The binder covers a largely helical surface near the C-terminus of its target, a LuxR family transcriptional regulator. Leucine, isoleucine and methionine side chains form a hydrophobic patch there, edged by charged residues and followed by an arginine-rich tail.

Target sequence: MYRLLVADDHPLFRDALAGVVESTLPGSTLNEADCFSNLLLLLEQCDDVDLVLLDLNLPDTTGLDGLSRLRQHFPEVPVAVISAQSDRRTVLDTLDLGAVGYVPKSTPRPALMSALRQILDGQVYLPAELLRRPPIPSTPPPPSVAETSDRQHQRLEQLTDKQLEVLMLLIRGGSNKGIARQLDIAETTVKTHVSAILRKLEVNSRVQAIVAVEEALLADTLARRRNR

Starting minibinder, 82 residues: HVEDVRLTERSSERIARILKRNGYKKEALLLQILFYIVRRHFPGARLRIEFRGRRLEIRLFVVHNGEDYEDRFRFRLPFLPQ

This is the structural model for those sequences.
Amino acid sequence: MYRLLVADDHPLFRDALAGVVESTLPGSTLNEADCFSNLLLLLEQCDDVDLVLLDLNLPDTTGLDGLSRLRQHFPEVPVAVISAQSDRRTVLDTLDLGAVGYVPKSTPRPALMSALRQILDGQVYLPAELLRRPPIPSTPPPPSVAETSDRQHQRLEQLTDKQLEVLMLLIRGGSNKGIARQLDIAETTVKTHVSAILRKLEVNSRVQAIVAVEEALLADTLARRRNR
Amino acid sequence: HVEDVRLTERSSERIARILKRNGYKKEALLLQILFYIVRRHFPGARLRIEFRGRRLEIRLFVVHNGEDYEDRFRFRLPFLPQ
Repeated sequence: MYRLLVADDHPLFRDALAGVVESTLPGSTLNEADCFSNLLLLLEQCDDVDLVLLDLNLPDTTGLDGLSRLRQHFPEVPVAVISAQSDRRTVLDTLDLGAVGYVPKSTPRPALMSALRQILDGQVYLPAELLRRPPIPSTPPPPSVAETSDRQHQRLEQLTDKQLEVLMLLIRGGSNKGIARQLDIAETTVKTHVSAILRKLEVNSRVQAIVAVEEALLADTLARRRNR
Repeated sequence: HVEDVRLTERSSERIARILKRNGYKKEALLLQILFYIVRRHFPGARLRIEFRGRRLEIRLFVVHNGEDYEDRFRFRLPFLPQ
């Protein structure tokens, strides 16, 4: 059972989303807001929000300001963006702000159902055309990139054993609830570990942590070409 | 004693168990993370696992864009594997 909020000013999309929630997540609730101000009121009234679905084109927001404000004031609440836009820059900017997903409004119903399941299982959801592997260096990286990857590898080694266990589950797409269940610890304890991991890796979000770790470890793997 | 196997969840877990039993818990966790990432990006990756006396050497082989890559991890084992 999940508590979901949606902020979108298009009634037909909200109706479609409500139908998807009913069929995909039986017993869950979807509370609706038609503007950002009403979304904030709902967030102040609800303690156990599992996901916010945020439209970028609300009448009272500009660009990514709504997402930025949610991440600042409600950092514990996962936010996925819904948008009619799908340009690569906007998607990457939402991930940099810590969104857990980006769902185009053109997403067909079966894919939208799958996206909600993935996000609530703790996976990051992106448009299919952007689900590319991180760049894998085929030549020695520039010195600044190599230094960044080496520094991230060193930061990984500074994590505690428990932090590495949590990091592994994050990389496999675990939600805080899922990680807590698997490690048999409180969800608040998981949040503390995640915050410490982000600090030690010097990143601002769990998505950034995943990307940084993958880039560092893949760069190490590909640094040692076999000679013939 | 030498084993040449595909990198899978099973082979990754076996290596992790050996390392944890021998006091290398952090290294086992780091290798599990690495092996998970490598499996996702290179499904054909292979491991060569070699025991020489009380030493373990793990070689990770990856093929990418027609080129061969290799990484090595070495450990001393106070407790011999079976």

The binder's second helix lies across the patch, from the target's Leu164 and Met168 to its Leu217 and Leu218, while its fourth strand makes backbone hydrogen bonds with Arg224 and Arg226 of the tail. Throughout, residues with three-digit numbers are the target's and the rest are the binder's. All structures and outcomes here come from computation, not from an assay. Each candidate is built on, and compared with, the best design so far, called the incumbent.

## Candidate 1: Pro78→Lys

The Pro78→Lys replacement boosts predicted affinity for the target. Position 78 sits in a binder loop, and neither proline nor lysine makes lasting contact with the target, so the contacts don't explain the gain. Lys78 is carried forward.

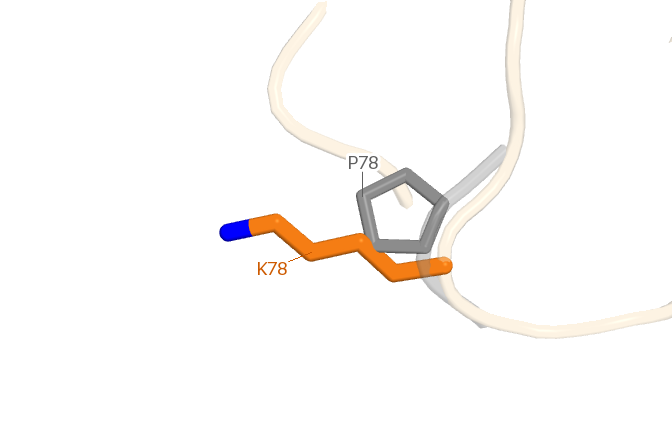
Pro78→Lys, with the old side chain in gray and the new in orange; target residues, blue in the close-ups, are too distant to appear here. In every panel, a dashed line is a polar contact in that particular model; some don't hold up in repeat predictions, and the text doesn't count them.

## Candidate 2: Arg39→Tyr

For Arg39→Tyr, the computed verdict is a severely impaired binder. Arg39, on the second helix, sits close to the target's Arg172, so removing its charge might seem helpful, yet with tyrosine no reliable bound arrangement emerges. That leaves the cause unclear, and the incumbent keeps Arg39.

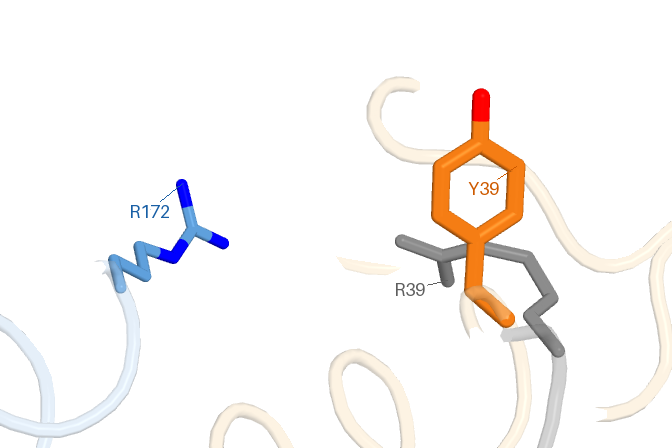
Arg39→Tyr, shown with the target's Arg172.

## Candidate 3: Ile37→Tyr

After Ile37→Tyr, the modelled interface is plausibly much less stable. Ile37 on the second helix nestles among Ile171, Val213, Glu214 and Leu218. Tyrosine keeps these partners, reaches Leu217 and hydrogen-bonds to the backbone of Ile210. Elsewhere, some contacts form, including a hydrogen bond from His41 to Glu214, while others go, including Tyr36 against Met168. The larger ring may strain the surrounding fit, though the contacts alone don't account for so large a drop. Ile37 stays.

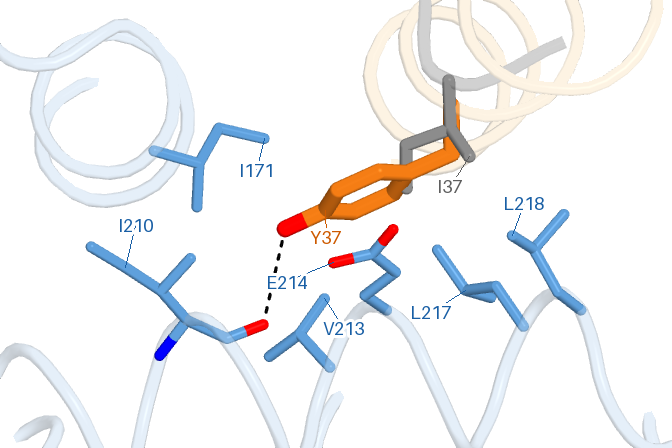
Ile37→Tyr among the target's Ile171, Ile210, Val213, Glu214, Leu217 and Leu218, with the old binder overlaid on the new pose.

## Candidate 4: Leu30→Phe

Consider Leu30→Phe: relative to the incumbent, predicted affinity is lowered. Leu30, also on the second helix, rests against Leu156 and Leu164, whereas phenylalanine leaves both and meets Leu217. Both side chains are hydrophobic, so the likely issue is shape, with a flat ring fitting this spot less well than a branched chain. Leu30 is retained.

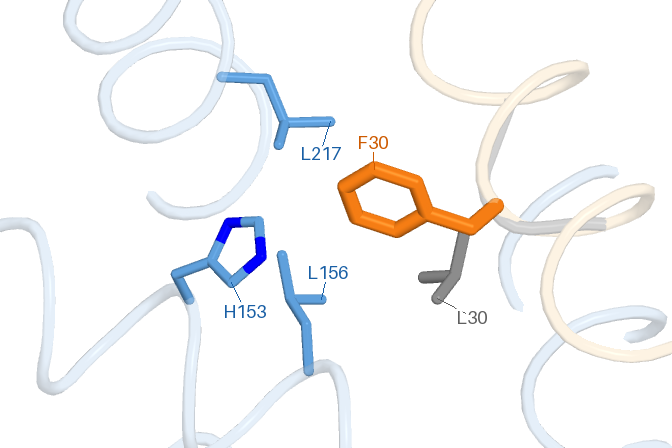
Leu30→Phe with the target's His153, Leu156 and Leu217, the old binder overlaid on the new pose.

## Candidate 5: Tyr69→Pro

Think of Tyr69→Pro as a major downgrade to predicted binding. From the fourth strand, Tyr69 lies against Leu222, Arg224 and Arg225. Proline holds none of them, the binder shifts, and Ile37 loses touch with Ile171 and Leu218. Proline lacks both the aromatic ring and the backbone NH used in strand pairing, and either loss could matter. The incumbent stands.

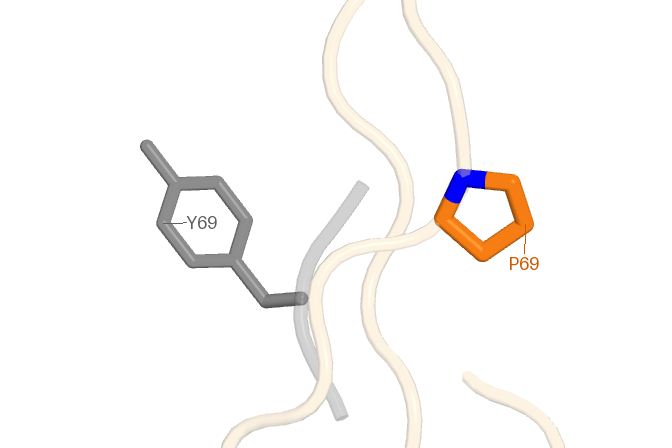
Tyr69→Pro, with the old binder overlaid on the new pose and no target residue near enough to draw.

## Candidate 6: Tyr69→Val

Swapped into the incumbent, Tyr69→Val sharply impairs modelled binding. Valine gives up tyrosine's partners and only grazes Thr221, and the backbone hydrogen bond from neighboring Asp68 to Arg226 disappears. Valine is normally comfortable in a strand, which suggests that the missing tyrosine side chain is the main problem. Tyr69 stays.

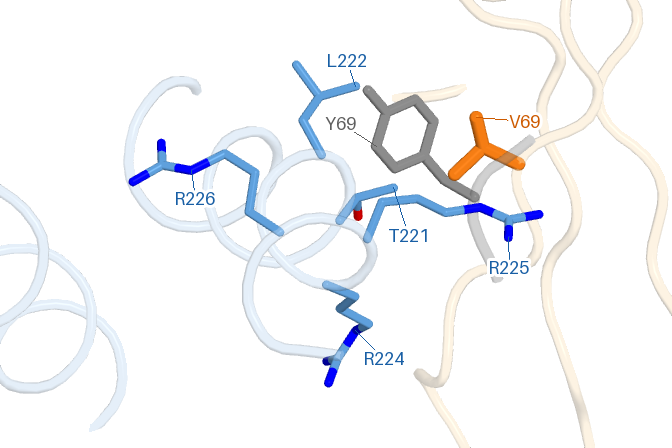
Tyr69→Val beside the target's Thr221, Leu222, Arg224, Arg225 and Arg226.

## Candidate 7: Phe61→Trp

The Phe61→Trp replacement leaves predicted affinity about where it was. Phe61, on the third strand, leans on Arg226, while tryptophan only brushes it. The bigger ring apparently finds nothing more to hold, and it is not adopted.

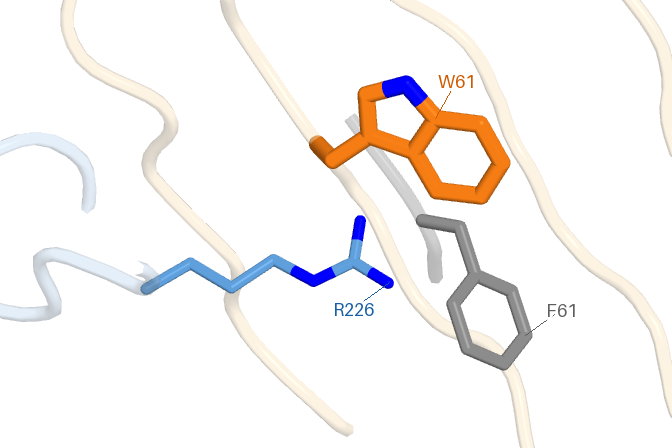
Phe61→Trp next to the target's Arg226.

## Candidate 8: Tyr69→Gln

The Tyr69→Gln variant is predicted to be a greatly impaired binder. Glutamine makes no persistent contact where tyrosine met Leu222, Arg224 and Arg225. The binder moves, separating Phe61 from Arg226, Val62 from Thr221 and His64 from Leu222. With proline, valine and glutamine all faring badly, the broad tyrosine ring looks like an anchor for this side of the interface. It remains in the incumbent.

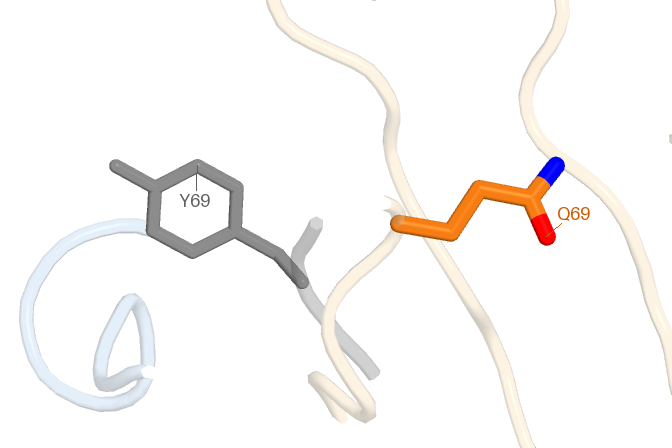
Tyr69→Gln, with the old binder overlaid on the new pose and no target residue within drawing range.

## Candidate 9: Leu29→Lys

The interface after Leu29→Lys is expected to be far less stable. Leu29 on the second helix touches Asp161, Leu164 and Glu165. Lysine stays against the first two but forms no salt bridge with either acid, and the existing bridge from Lys25 to Glu165 is lost. The new charge probably disturbs that pairing while giving poorer hydrophobic cover to Leu164. Leu29 is kept.

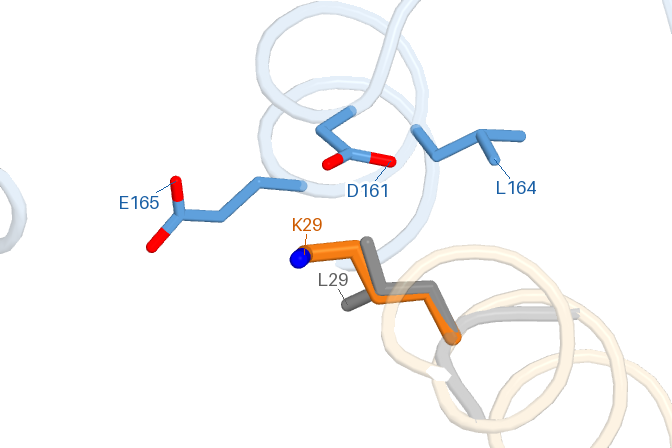
Leu29→Lys with the target's Asp161, Leu164 and Glu165, the old binder overlaid on the new pose.

## Candidate 10: Glu70→Asp

With Glu70→Asp, computed affinity is neither appreciably raised nor lowered. The shorter acid loses the salt bridge to Arg226 but still lies against that residue and keeps the fourth strand's backbone hydrogen bond to Arg224. This particular bridge therefore seems dispensable. The incumbent continues with Glu70.

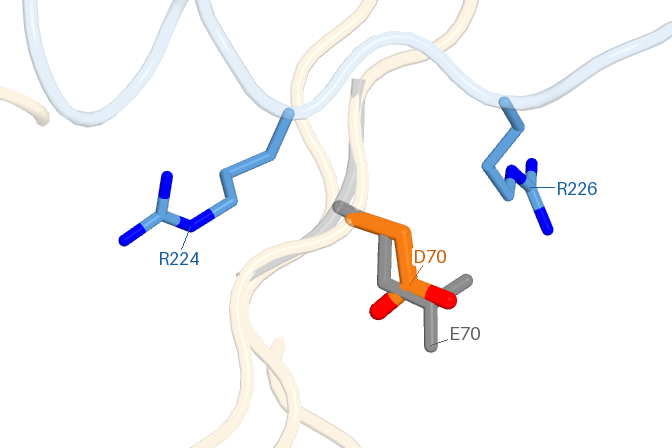
Glu70→Asp with the target's Arg224 and Arg226, the old binder overlaid on the new pose.

## Candidate 11: Asp71→Asn

Asp71→Asn counts as an upgrade to predicted binding. Asp71 on the fourth strand forms a salt bridge with Arg224. Asparagine, similar in size but neutral, instead settles against Thr221 and hydrogen-bonds to its backbone, while the binder's Phe42 gains contact with Leu218. An amide can donate a hydrogen bond where a carboxylate cannot, which may explain the switch. Asn71 joins Lys78 in the incumbent.

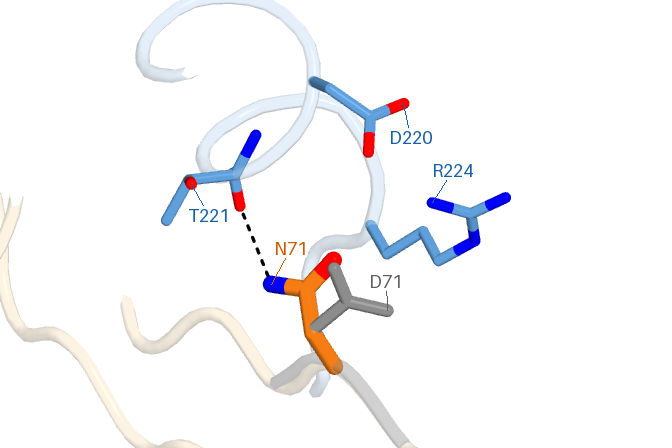
Asp71→Asn with the target's Asp220, Thr221 and Arg224, the old binder overlaid on the new pose.

## Candidate 12: Asn71→Glu

Introduced into the incumbent, Asn71→Glu badly impairs computed binding. Glutamate gives up the hold on Thr221 and scarcely reaches Arg224. The binder shifts, and although Arg40 gains a salt bridge with Glu214, Phe42 comes away from Leu218 and Leu222. Both acids trail asparagine here, which points to a preference for a compact, neutral hydrogen-bonding group. Asn71 stays.

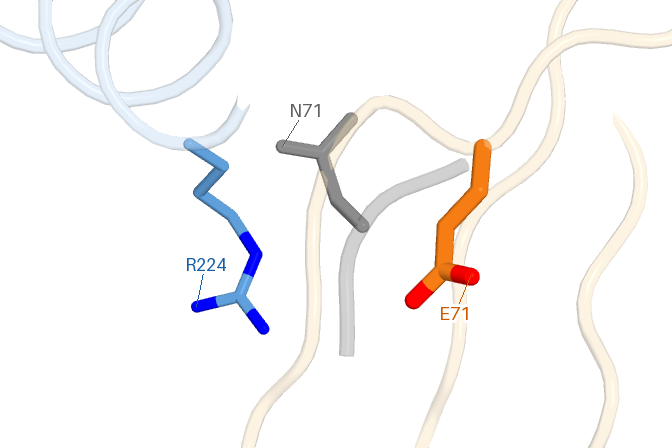
Asn71→Glu near the target's Arg224, with the old binder overlaid on the new pose.

## Candidate 13: Gln32→Ser

The Gln32→Ser replacement makes little difference to predicted affinity. Either side chain at this second-helix position only skims Met168, so there is presumably little to lose by shortening it. The incumbent is unchanged.

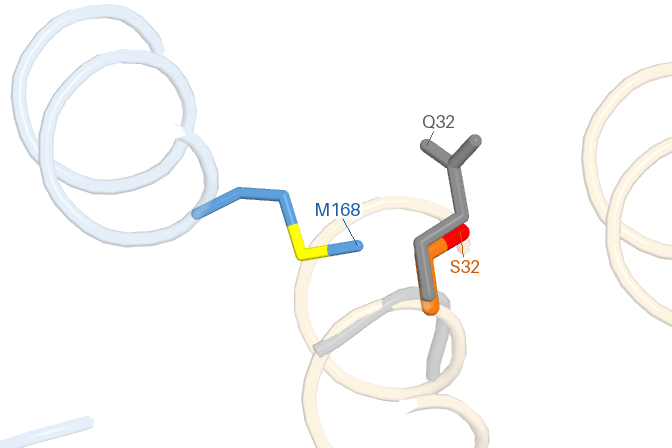
Gln32→Ser beside the target's Met168.

## Candidate 14: Leu34→Arg

For Leu34→Arg, the computed verdict is an improved binder. Leu34 on the second helix contacts Leu217. Arginine preserves that contact and adds a salt bridge to Asp220 and a hydrogen bond to Thr221. Nearby, Ile37 picks up Val213 while Val62 lets go of Thr221. Arginine's aliphatic stem plausibly does leucine's job while its charged tip reaches the polar edge of the patch. Arg34 is carried forward.

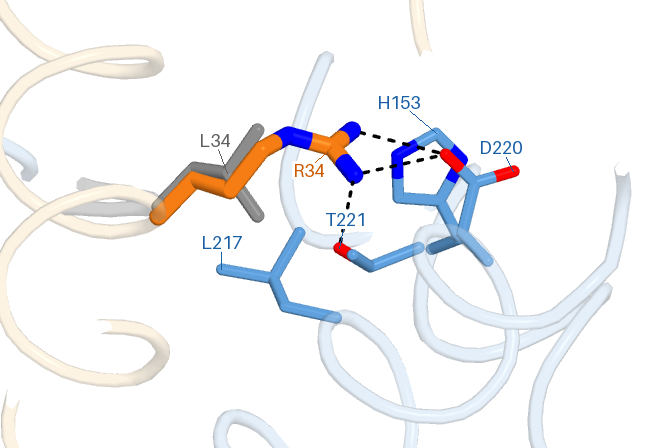
Leu34→Arg with the target's His153, Leu217, Asp220 and Thr221.

## Candidate 15: Arg34→Tyr

After Arg34→Tyr, the modelled interface is plausibly less stable. Tyrosine still covers Leu217 and hydrogen-bonds to Thr221, but it cannot form the salt bridge with Asp220. Packing around Thr221 also changes, with Phe42 and Val62 gaining contact as Val38 and Asn71 lose it. The missing charge pair is a likely cause, though this rearrangement may contribute. Arg34 stays.

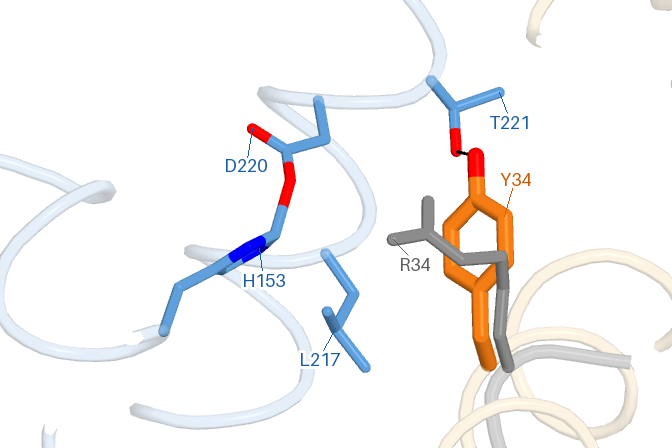
Arg34→Tyr with the target's His153, Leu217, Asp220 and Thr221.

## Candidate 16: Tyr36→Leu

Take Tyr36→Leu: predicted affinity is about level with the incumbent's. Tyr36 on the second helix spans Met168, Ile171 and Arg172. Leucine drops Met168, while the binder's Arg40 now lies against Ile171 and hydrogen-bonds to its backbone, perhaps offsetting the loss. Tyr36 is retained.

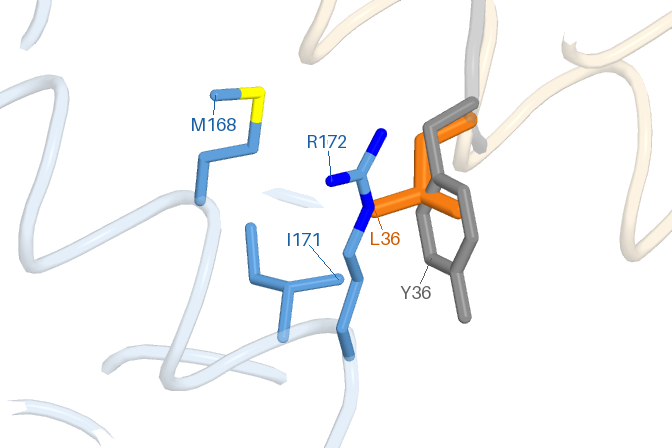
Tyr36→Leu with the target's Met168, Ile171 and Arg172.

## What this target wants

The best design overall is Leu34→Arg + Asp71→Asn + Pro78→Lys, which is predicted to bind far better than the starting minibinder.

Final sequence: HVEDVRLTERSSERIARILKRNGYKKEALLLQIRFYIVRRHFPGARLRIEFRGRRLEIRLFVVHNGEDYENRFRFRLKFLPQ

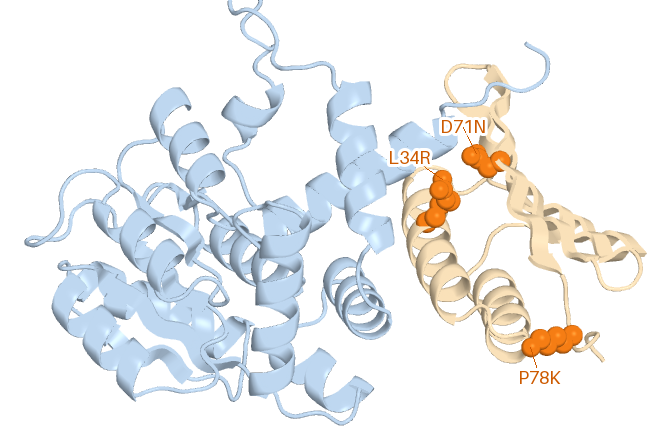
The whole final complex, with the target in pale blue, the binder in pale orange and the side chains changed by Leu34→Arg + Asp71→Asn + Pro78→Lys as orange spheres.

The predictions favor a binder helix that meets the hydrophobic patch with branched aliphatic side chains: Leu29 and Leu30 around the target's Leu164, and Ile37 between its Ile171 and Leu218. At position 34 they favor arginine, which combines contact with Leu217 and a charge pair with Asp220. On the strand that pairs with the target's tail, they favor tyrosine at 69 against Leu222 and Arg225, and neutral asparagine at 71 for the backbone of Thr221. Lysine is preferred to proline at 78 for reasons the contacts don't reveal, while Ser32, Leu36, Trp61 and Asp70 are each tolerated without clear gain.

The same predictions argue against phenylalanine at 30, tyrosine at 34, 37 or 39, and giving up the ring at 69. They also discourage lysine at 29 and an acid at 71, even though the target offers opposite charges close to both.